User: What surface of the foldase PrsA from Eubacteriales does this 72-residue minibinder cover?

Target: MENKVLAVAAGNEITEKDLSAIISRYPQEQRATLQNEVQKKQLIEQLISFELMSKFGKEIGLNETQEYKEAMENISKEVITSMAINKVLADVTVTDEEVKNYYDNNKEAFSSPATVSARHILVETEEEAKNAKEEISNGSISFGDAAMKYSTCPSNQQGGNLGEFSKGMMVPEFEEAAFNAEIGKITEPVKTQFGYHLIVVDAKNEASVKSFEEVKSNVLNELLKQNQHTKYDQMLKELEGKYGVERK

Starting binder: MRKTQFELFKEFNKMSKEERVDFLKSLLESRFPGDKDNPQYKLFYKKIKEYAKNGDEDLAKELLFFLLPKPN

This is the structural model for those sequences.
């Protein structure tokens, strides 16, 4: 049956076509849920309620009020404004070459840097660092316990744990030692402005770069948004010149 | 719950020198609340004052890295 009457409210027919039109206004992922018979009945009751209240509102003259007329003017303005914006933006595109050039020129945006996870012990003198390293190497104390005992850095409370870090987060001397260190091997003493460090690297993560194919769709969408924004701003400048603007 | 070490470094790098000094002092106070006689507090406070005076970017990195909370 192509357009079955589902209810009559205030002398107006509510049809399957009316129900379908309301469902089509919902996000697509919700529409399957709304095909349930219980949900359909709830939507029909909403449609009935709208018909009853609409008739009542007209009967008491709300559509003749200044408030109603102003609301309708505002809605009309919103509709035509949205349609105009969509018209302006309708022909905005991004070429495949633009997407490829963006990727090739901005590869850092698609990369993850190499990182290390490390522990350290900070002491005042090189001799202190060498003595601590010897104690750890000969098994007299663990690295973590030596950090708690000797280190002047607050990280001593976590056994010298520095967490995961990338290049650029630490001074060059420390960074070079950490990133070149063999996992599990305590470095020679490393001098910084705070004194001498012993470093042990517990893990290394290699740098990686997302392929063009992985990011192509996201780059296209981002560039499209940028081109649309540019077009919108250009059109606004043209319209300001055409119609005039006075800011107070 | 907590911003990562990477996120905090990015935010710190965007700060002015005056904002960085204030941030570093707040981290130091958080590490050693009410314990200004602690040798570690005195050392880091002195280094923060050096940074405030000379604007040494390497000193700022070292200060931030060591004062940030670390995992157990």
């Amino acid at each position: 049956m192509e357009n079955k009457v589902l209810a009559v409210a205030a002398g107006n027919e509510i049809t399957e076509k009316d129900l379908s039109a309301i469902i089509s206004r919902y996000p697509q992922e919700q529409r399957a849920t709304l095909q349930n018979e219980v949900q359909k009945k709830q939507l029909i009751e909403q449609l009935i309620s709208f018909e009853l209240m609409s008739k009542f509102g007209k009967e008491i003259g709300l559509n003749e009020t200044q408030e109603y007329k102003e609301a309708m003017e505002n809605i009309s303005k919103e509709v035509i404004t949205s349609m105009a914006i969509n018209k302006v933006l309708a022909d905005v595109t991004v070429t495949d070459e633009e997407v490829k050039n963006y990727y090739d020129n901005n590869k850092e945006a698609f990369s993850s840097p190499a990182t290390v996870s490390a522990r350290h012990i900070l002491v005042e003198t090189e001799e202190e660092a060498k003595n601590a390293k010897e104690e750890i190497s000969n098994g007299s104390i663990s690295f973590g316990d030596a950090a708690m005992k000797y280190s002047t850095c607050p990280s001593n409370q976590q056994g010298g744990n520095l967490g995961e870090f990338s290049k650029g987060m630490m001074v060059p001397e420390f960074e070079e030692a950490a990133f070149n260190a063999e996992i599990g091997k305590i470095t020679e003493p490393v001098k910084t402005q705070f004194g001498y460090h012993l470093i042990v690297v517990d893990a290394k993560n290699e740098a990686s770069v997302k392929s063009f194919e992985e990011v192509k769709s996201n780059v296209l969408n981002e560039l499209l948004k940028q081109n649309q924004h540019t077009k919108y701003d250009q059109m606004l400048k043209e319209l300001e010149g055409k119609y005039g603007v006075e800011r107070k | 719950m907590r911003k990562t070490q990477f996120e905090l470094f990015k935010e710190f790098n965007k700060m002015s020198k005056e904002e960085r000094v204030d941030f570093l002092k707040s981290l130091l106070e958080s590490r050693f609340p009410g314990d200004k006689d602690n040798p570690q507090y005195k050392l880091f406070y002195k280094k923060i004052k050096e940074y405030a005076k000379n604007g040494d970017e390497d000193l700022a990195k070292e200060l931030l890295f060591f004062l940030l909370p670390k995992p157990n």

Expert: It covers a largely hydrophobic patch formed by the target's Cys153, Pro154, Leu162, Phe165, Met169, Met170 and Phe194, bordered by polar residues such as Thr152 and Gln193. All structures and binding effects here are computed rather than measured, and may be mistaken. Each trial alters the template, meaning the best design so far.

User: My colleague thinks the binder substitution Phe66 to Arg weakens binding. Is that true?

Expert: Yes, predicted binding is far weaker. Phe66, on helix 4, sits among the target's His120, Cys153, Leu162, Met170, Phe194 and His197. With arginine, no reliable bound arrangement emerges, probably because this pocket suits a nonpolar ring better than a charge. The starting design remains the template.

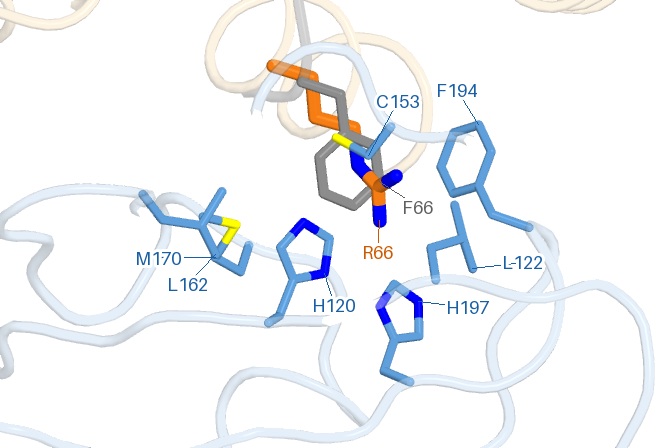
Phe66 to Arg, with the old side chain gray, the new one orange, and target residues including His120, Met170 and Phe194 blue. In every panel, a dashed line is a polar contact in that particular model; some don't hold up in repeat predictions, and the text doesn't count them.

User: With Gln40 to Val and Lys47 to Ser, does the binder hold more tightly or more loosely than the template?

Expert: Far more loosely, by prediction, so neither is kept. On helix 3, Gln40 rests against the target's Thr152, while Lys47 hydrogen-bonds to the backbone of target Gln193 and lies against Phe194. The variant cannot be placed with confidence. Serine may be too short to replace lysine, but the trial does not separate the substitutions.

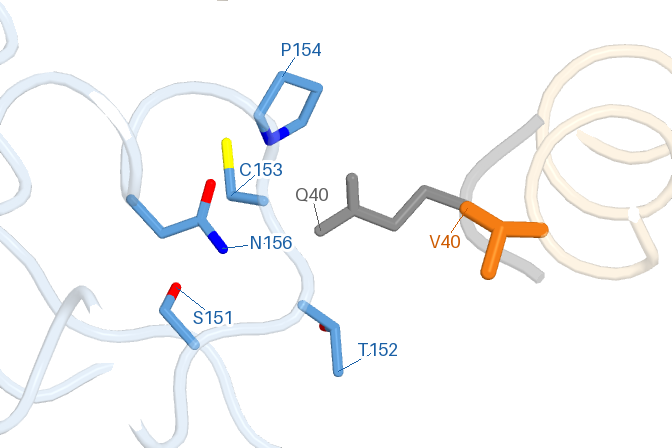
Gln40 to Val near target Thr152 and Pro154, with the variant laid onto the template's pose.

User: True or false: Glu62 to Lys would cost the binder some of its binding.

Expert: True; the predicted loss is large, and the template stands. Glu62, on helix 4, touches the target's Met170 and Phe194 and hydrogen-bonds to Thr192. With lysine, the binder's position becomes uncertain. A longer, positive side chain that cannot accept a hydrogen bond plausibly fits this site poorly.

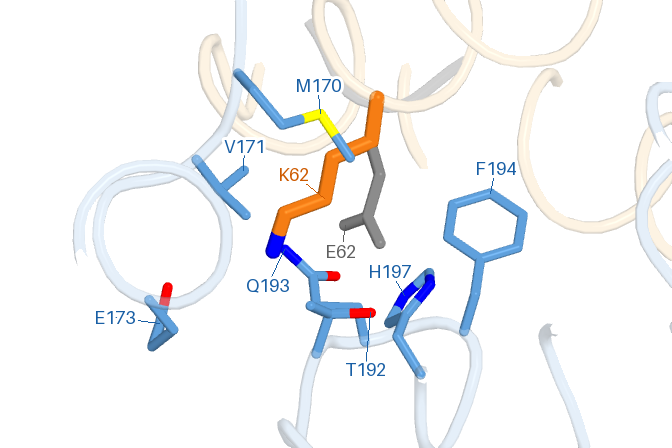
Glu62 to Lys, overlaid on the template's pose beside target Met170, Thr192 and Phe194.

User: Claim: the Phe65 to Leu variant and the template bind about equally. True or false?

Expert: False; the variant is predicted to bind better and becomes the template. On helix 4, leucine keeps the ring's contacts with target Phe165 and Met170 but leaves Leu162. Elsewhere, the binder's Glu62 replaces its Asp56 in hydrogen-bonding to target Gln193, and some packing against target Met169 and Thr192 disappears. These contacts do not clearly explain the gain.

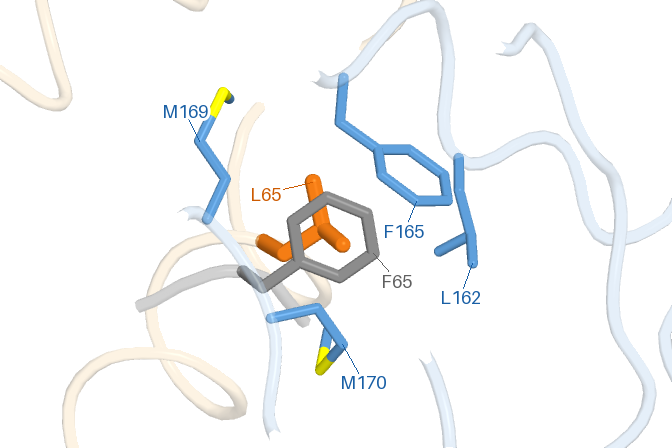
Phe65 to Leu beside target Leu162, Phe165 and Met170.

User: Does Phe32 to Trp make the binder bind more poorly, as my colleague suspects?

Expert: Yes, modelled binding is weaker, so Phe32 stays. Either ring at this loop position meets the target's Pro154, but the binder's Gln40 loses a hydrogen bond to the backbone of target Cys153. The bulkier ring may disturb its neighbours without adding useful contact.

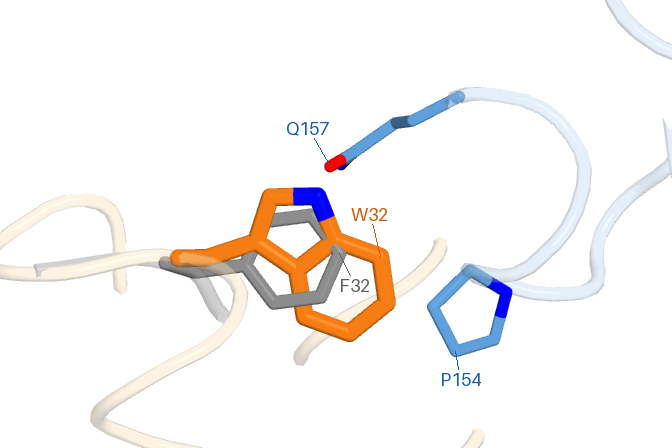
Phe32 to Trp near target Pro154 and Gln157.

User: Do Phe44 to Val and Phe66 to Gln together tighten or loosen binding?

Expert: They loosen it greatly in the prediction and are dropped. Phe44, on helix 3, lies against the target's Cys153, Pro154 and Phe194, adjoining the pocket that binder Phe66 fills. The variant has no dependable placement, probably because a small side chain and a polar one cannot cover the same hydrophobic surface.

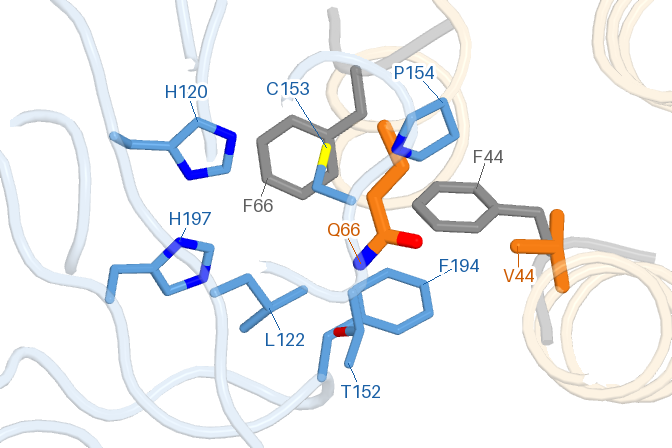
Phe44 to Val and Phe66 to Gln, with target Cys153, Pro154 and Phe194.

User: True or false: Gln5 to His with Phe6 to Tyr would cost some binding.

Expert: True, computed binding falls sharply, and neither is kept. On helix 1, Gln5 hydrogen-bonds to the backbone of target Leu162 and Glu164, and Phe6 nestles against target Thr115, Glu164, Phe165 and Met169. Both replacements only graze the target. Histidine may lack the geometry for those bonds, and tyrosine's hydroxyl may be hard to accommodate.

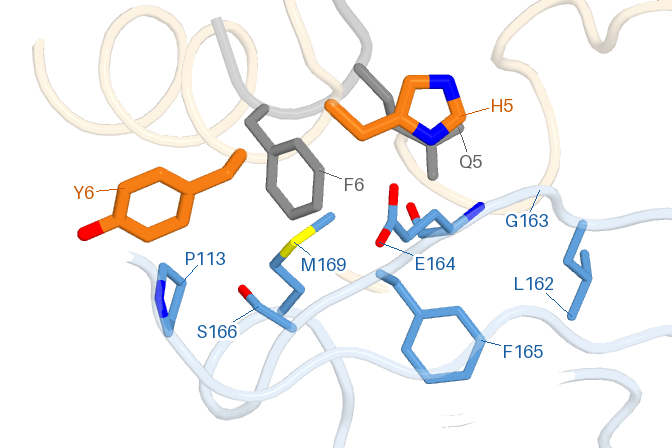
Gln5 to His and Phe6 to Tyr near target Leu162, Glu164 and Met169.

User: Claim: a variant with Phe6 to Leu and Arg31 to Leu binds about as well as the template. True or false?

Expert: True, predicted binding is about equal, and the template is unchanged. Leu6 retains only the contact with target Met169. On helix 2, Leu31 still meets target Pro154 but lacks arginine's hydrogen bond to Gln158. Binder Gln40 also loses its bond to the backbone of target Ser151. These interactions seem dispensable, unless the substitutions offset each other.

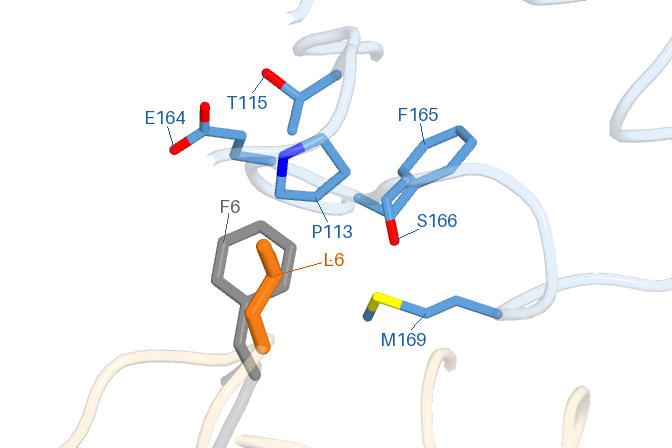
Phe6 to Leu beside target Thr115, Phe165 and Met169.

User: My colleague expects poorer binding from Phe44 to Trp with Phe66 to Trp. Do you agree?

Expert: Yes, it is predicted to be far poorer, so both phenylalanines stay. The tryptophans keep the old contacts, with Trp44 also reaching target Leu122 and the Thr152 backbone, and Trp66 reaching target Phe174. However, the binder's Gln40 and Lys47 lose hydrogen bonds to the target backbone, and its Leu59 leaves target Gln193. Oversized rings may gain contact locally while displacing the surrounding interface.

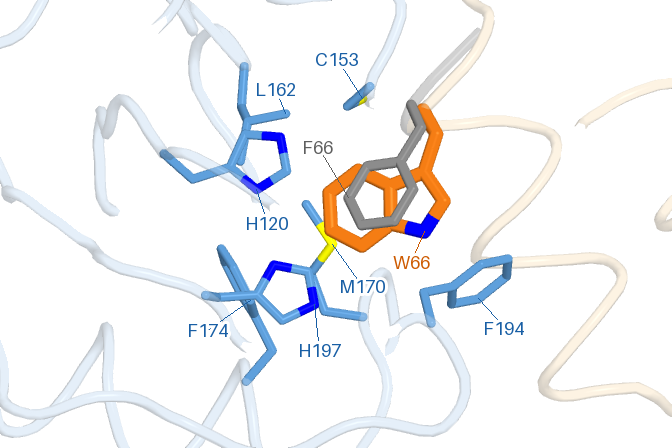
Phe66 to Trp among target His120, Phe174 and Phe194.

User: Is binding tighter or looser with Gln40 to Ile and Leu43 to Lys?

Expert: Tighter, by prediction, and this helix 3 pair enters the template. Ile40 trades glutamine's hydrogen bonds to target Ser151, Cys153 and Asn156 for packing along Thr152, Cys153 and Pro154. Leu43 hardly reaches the target, whereas Lys43 forms a salt bridge with target Glu124 and hydrogen-bonds to Thr152 and the Phe194 backbone. Binder Arg31 also gains a bond to target Gln157. Both packing and charge pairing could contribute.

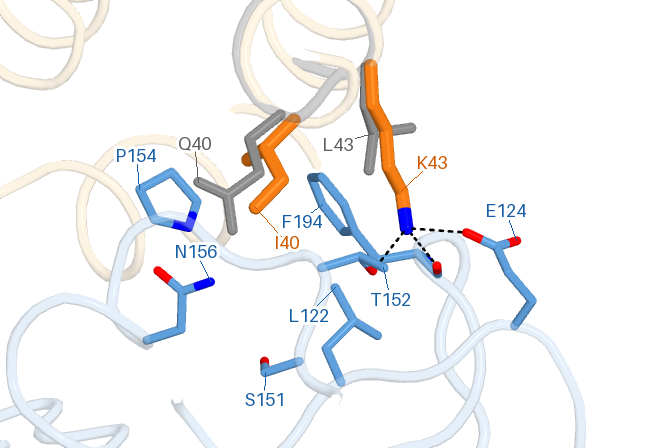
Gln40 to Ile and Leu43 to Lys, with target Glu124, Thr152 and Pro154.

User: True or false: Lys43 to Val with Leu67 to Phe would sacrifice some binding.

Expert: True; a large loss is predicted, so the template stands. The variant yields no trustworthy complex. Valine cannot make Lys43's salt bridge or hydrogen bonds, and phenylalanine may crowd the spot where Leu67, on helix 4, meets target Pro154. Either could be responsible.

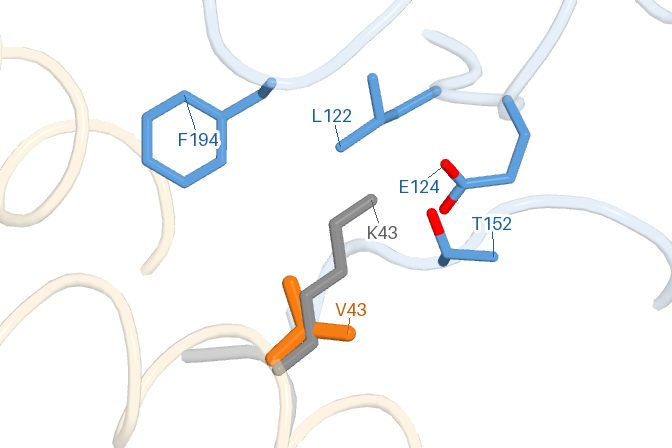
Lys43 to Val, superimposed on the template's pose near target Glu124, Thr152 and Phe194.

User: Claim: Glu62 to Met with Leu65 to Met leaves binding about the same. True or false?

Expert: False; modelled binding improves, and both join the template. Met62 gives up glutamate's hydrogen bonds to target Thr192 and Gln193, keeps Met170, Val171 and Phe194, and reaches Phe174. Met65 stays on target Met170 while exchanging Leu162 and Phe165 for Met169, and binder Phe66 loses touch with target Met170. Flexible nonpolar chains may suit this greasy surface, though neither substitution is tested alone.

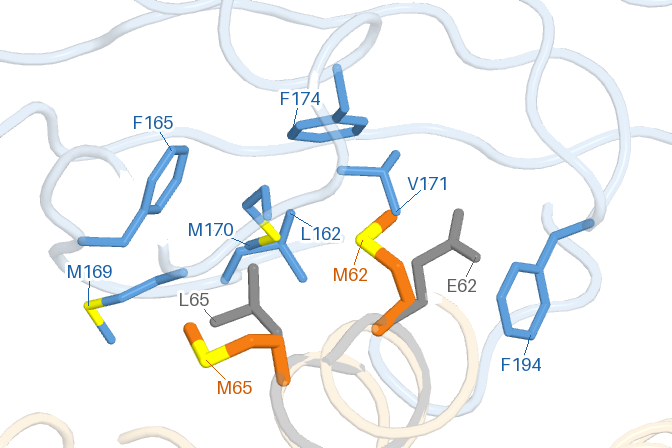
Glu62 to Met and Leu65 to Met beside target Met169, Met170 and Phe174.

User: Is my colleague correct that Phe6 to Tyr with Met62 to Asp weakens binding?

Expert: Yes, according to the prediction, and neither is retained. Tyr6 again loses phenylalanine's snug fit, only brushing target Ser166 and Met169. Asp62 hydrogen-bonds to the backbone of target Val171 but no longer reaches Met170 or Phe174, although binder Phe66 regains target Met170. Reduced nonpolar packing at either substituted position could explain the decline.

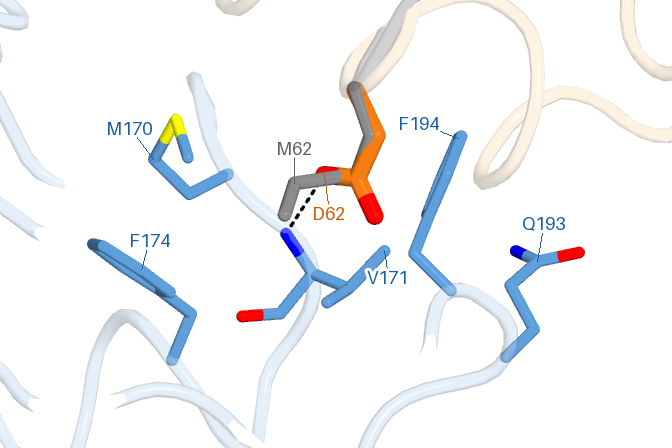
Met62 to Asp near target Met170, Val171 and Phe174.

User: Does the Phe9 to Met variant bind more tightly or more loosely than the template?

Expert: Neither; it is expected to bind about as well, and Phe9 stays. Both side chains reach from helix 1 to target Met169, suggesting that a ring is unnecessary here. Binder Asp58 loses contact with target Val171 at no evident cost.

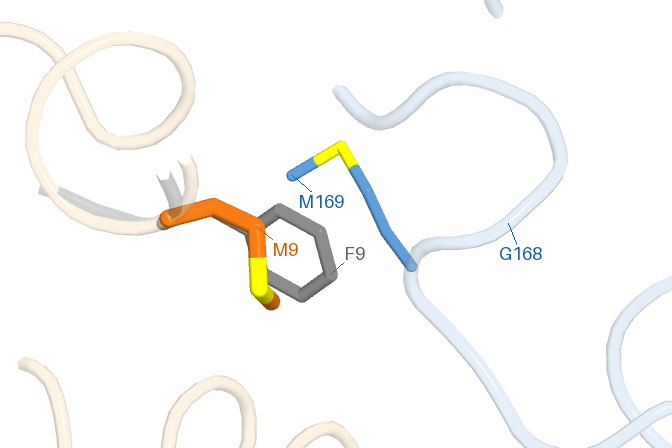
Phe9 to Met beside target Gly168 and Met169.

User: True or false: Leu59 to Ile would cost the binder some binding.

Expert: False; predicted binding is about the same, and the template is unchanged. Leu59, on helix 4, touches target Gln193 and Phe194, while isoleucine touches only Gln193. Other binder residues surround that ring, which may make the lost contact redundant.

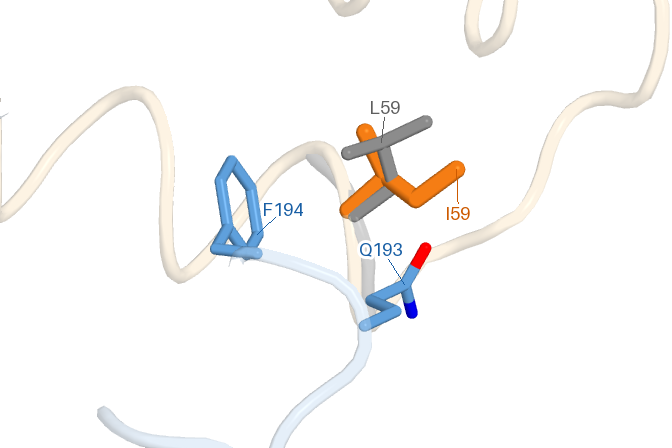
Leu59 to Ile next to target Gln193 and Phe194.

User: Which design is best overall, and what does this target want from a binder?

Expert: The best carries Gln40 to Ile, Leu43 to Lys, Glu62 to Met and Phe65 to Met, the last by way of leucine. It is predicted to bind far better than the start, with a confidently modelled interface.

Final binder: MRKTQFELFKEFNKMSKEERVDFLKSLLESRFPGDKDNPIYKKFYKKIKEYAKNGDEDLAKMLLMFLLPKPN

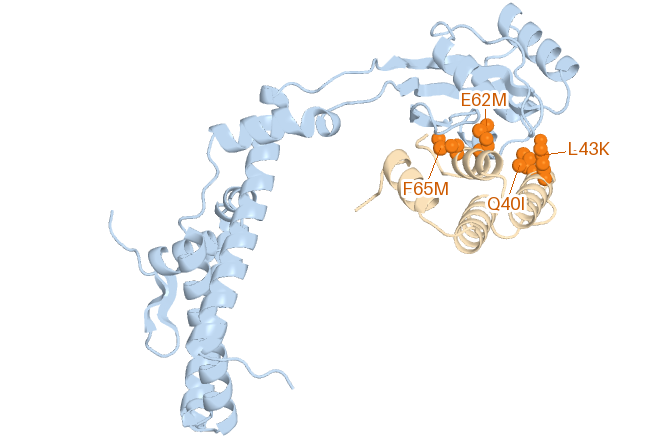
The whole final complex, with the target pale blue, the binder pale orange and side chains that differ from the start as orange spheres.

The predictions favor a hydrophobic centre, with binder Phe44 and Phe66 against target Cys153 and Phe194, and flexible nonpolar chains at binder positions 62 and 65 around target Met170. Alongside it, they favor binder Ile40 paired with Lys43, whose charge complements target Glu124. The best design also keeps its Gln5 and Lys47 bonded to the target backbone. Binder positions 9 and 59 tolerate the similar nonpolar residues tried, and positions 6 and 31 accept leucine together.

The predictions disfavor a positive charge at binder position 62 or 66 and tryptophan at 32. Paired trials also argue, less directly, against tyrosine at 6, aspartate at 62, removing the lysine at 43 or 47, and shrinking or enlarging the side chains at 44 and 66.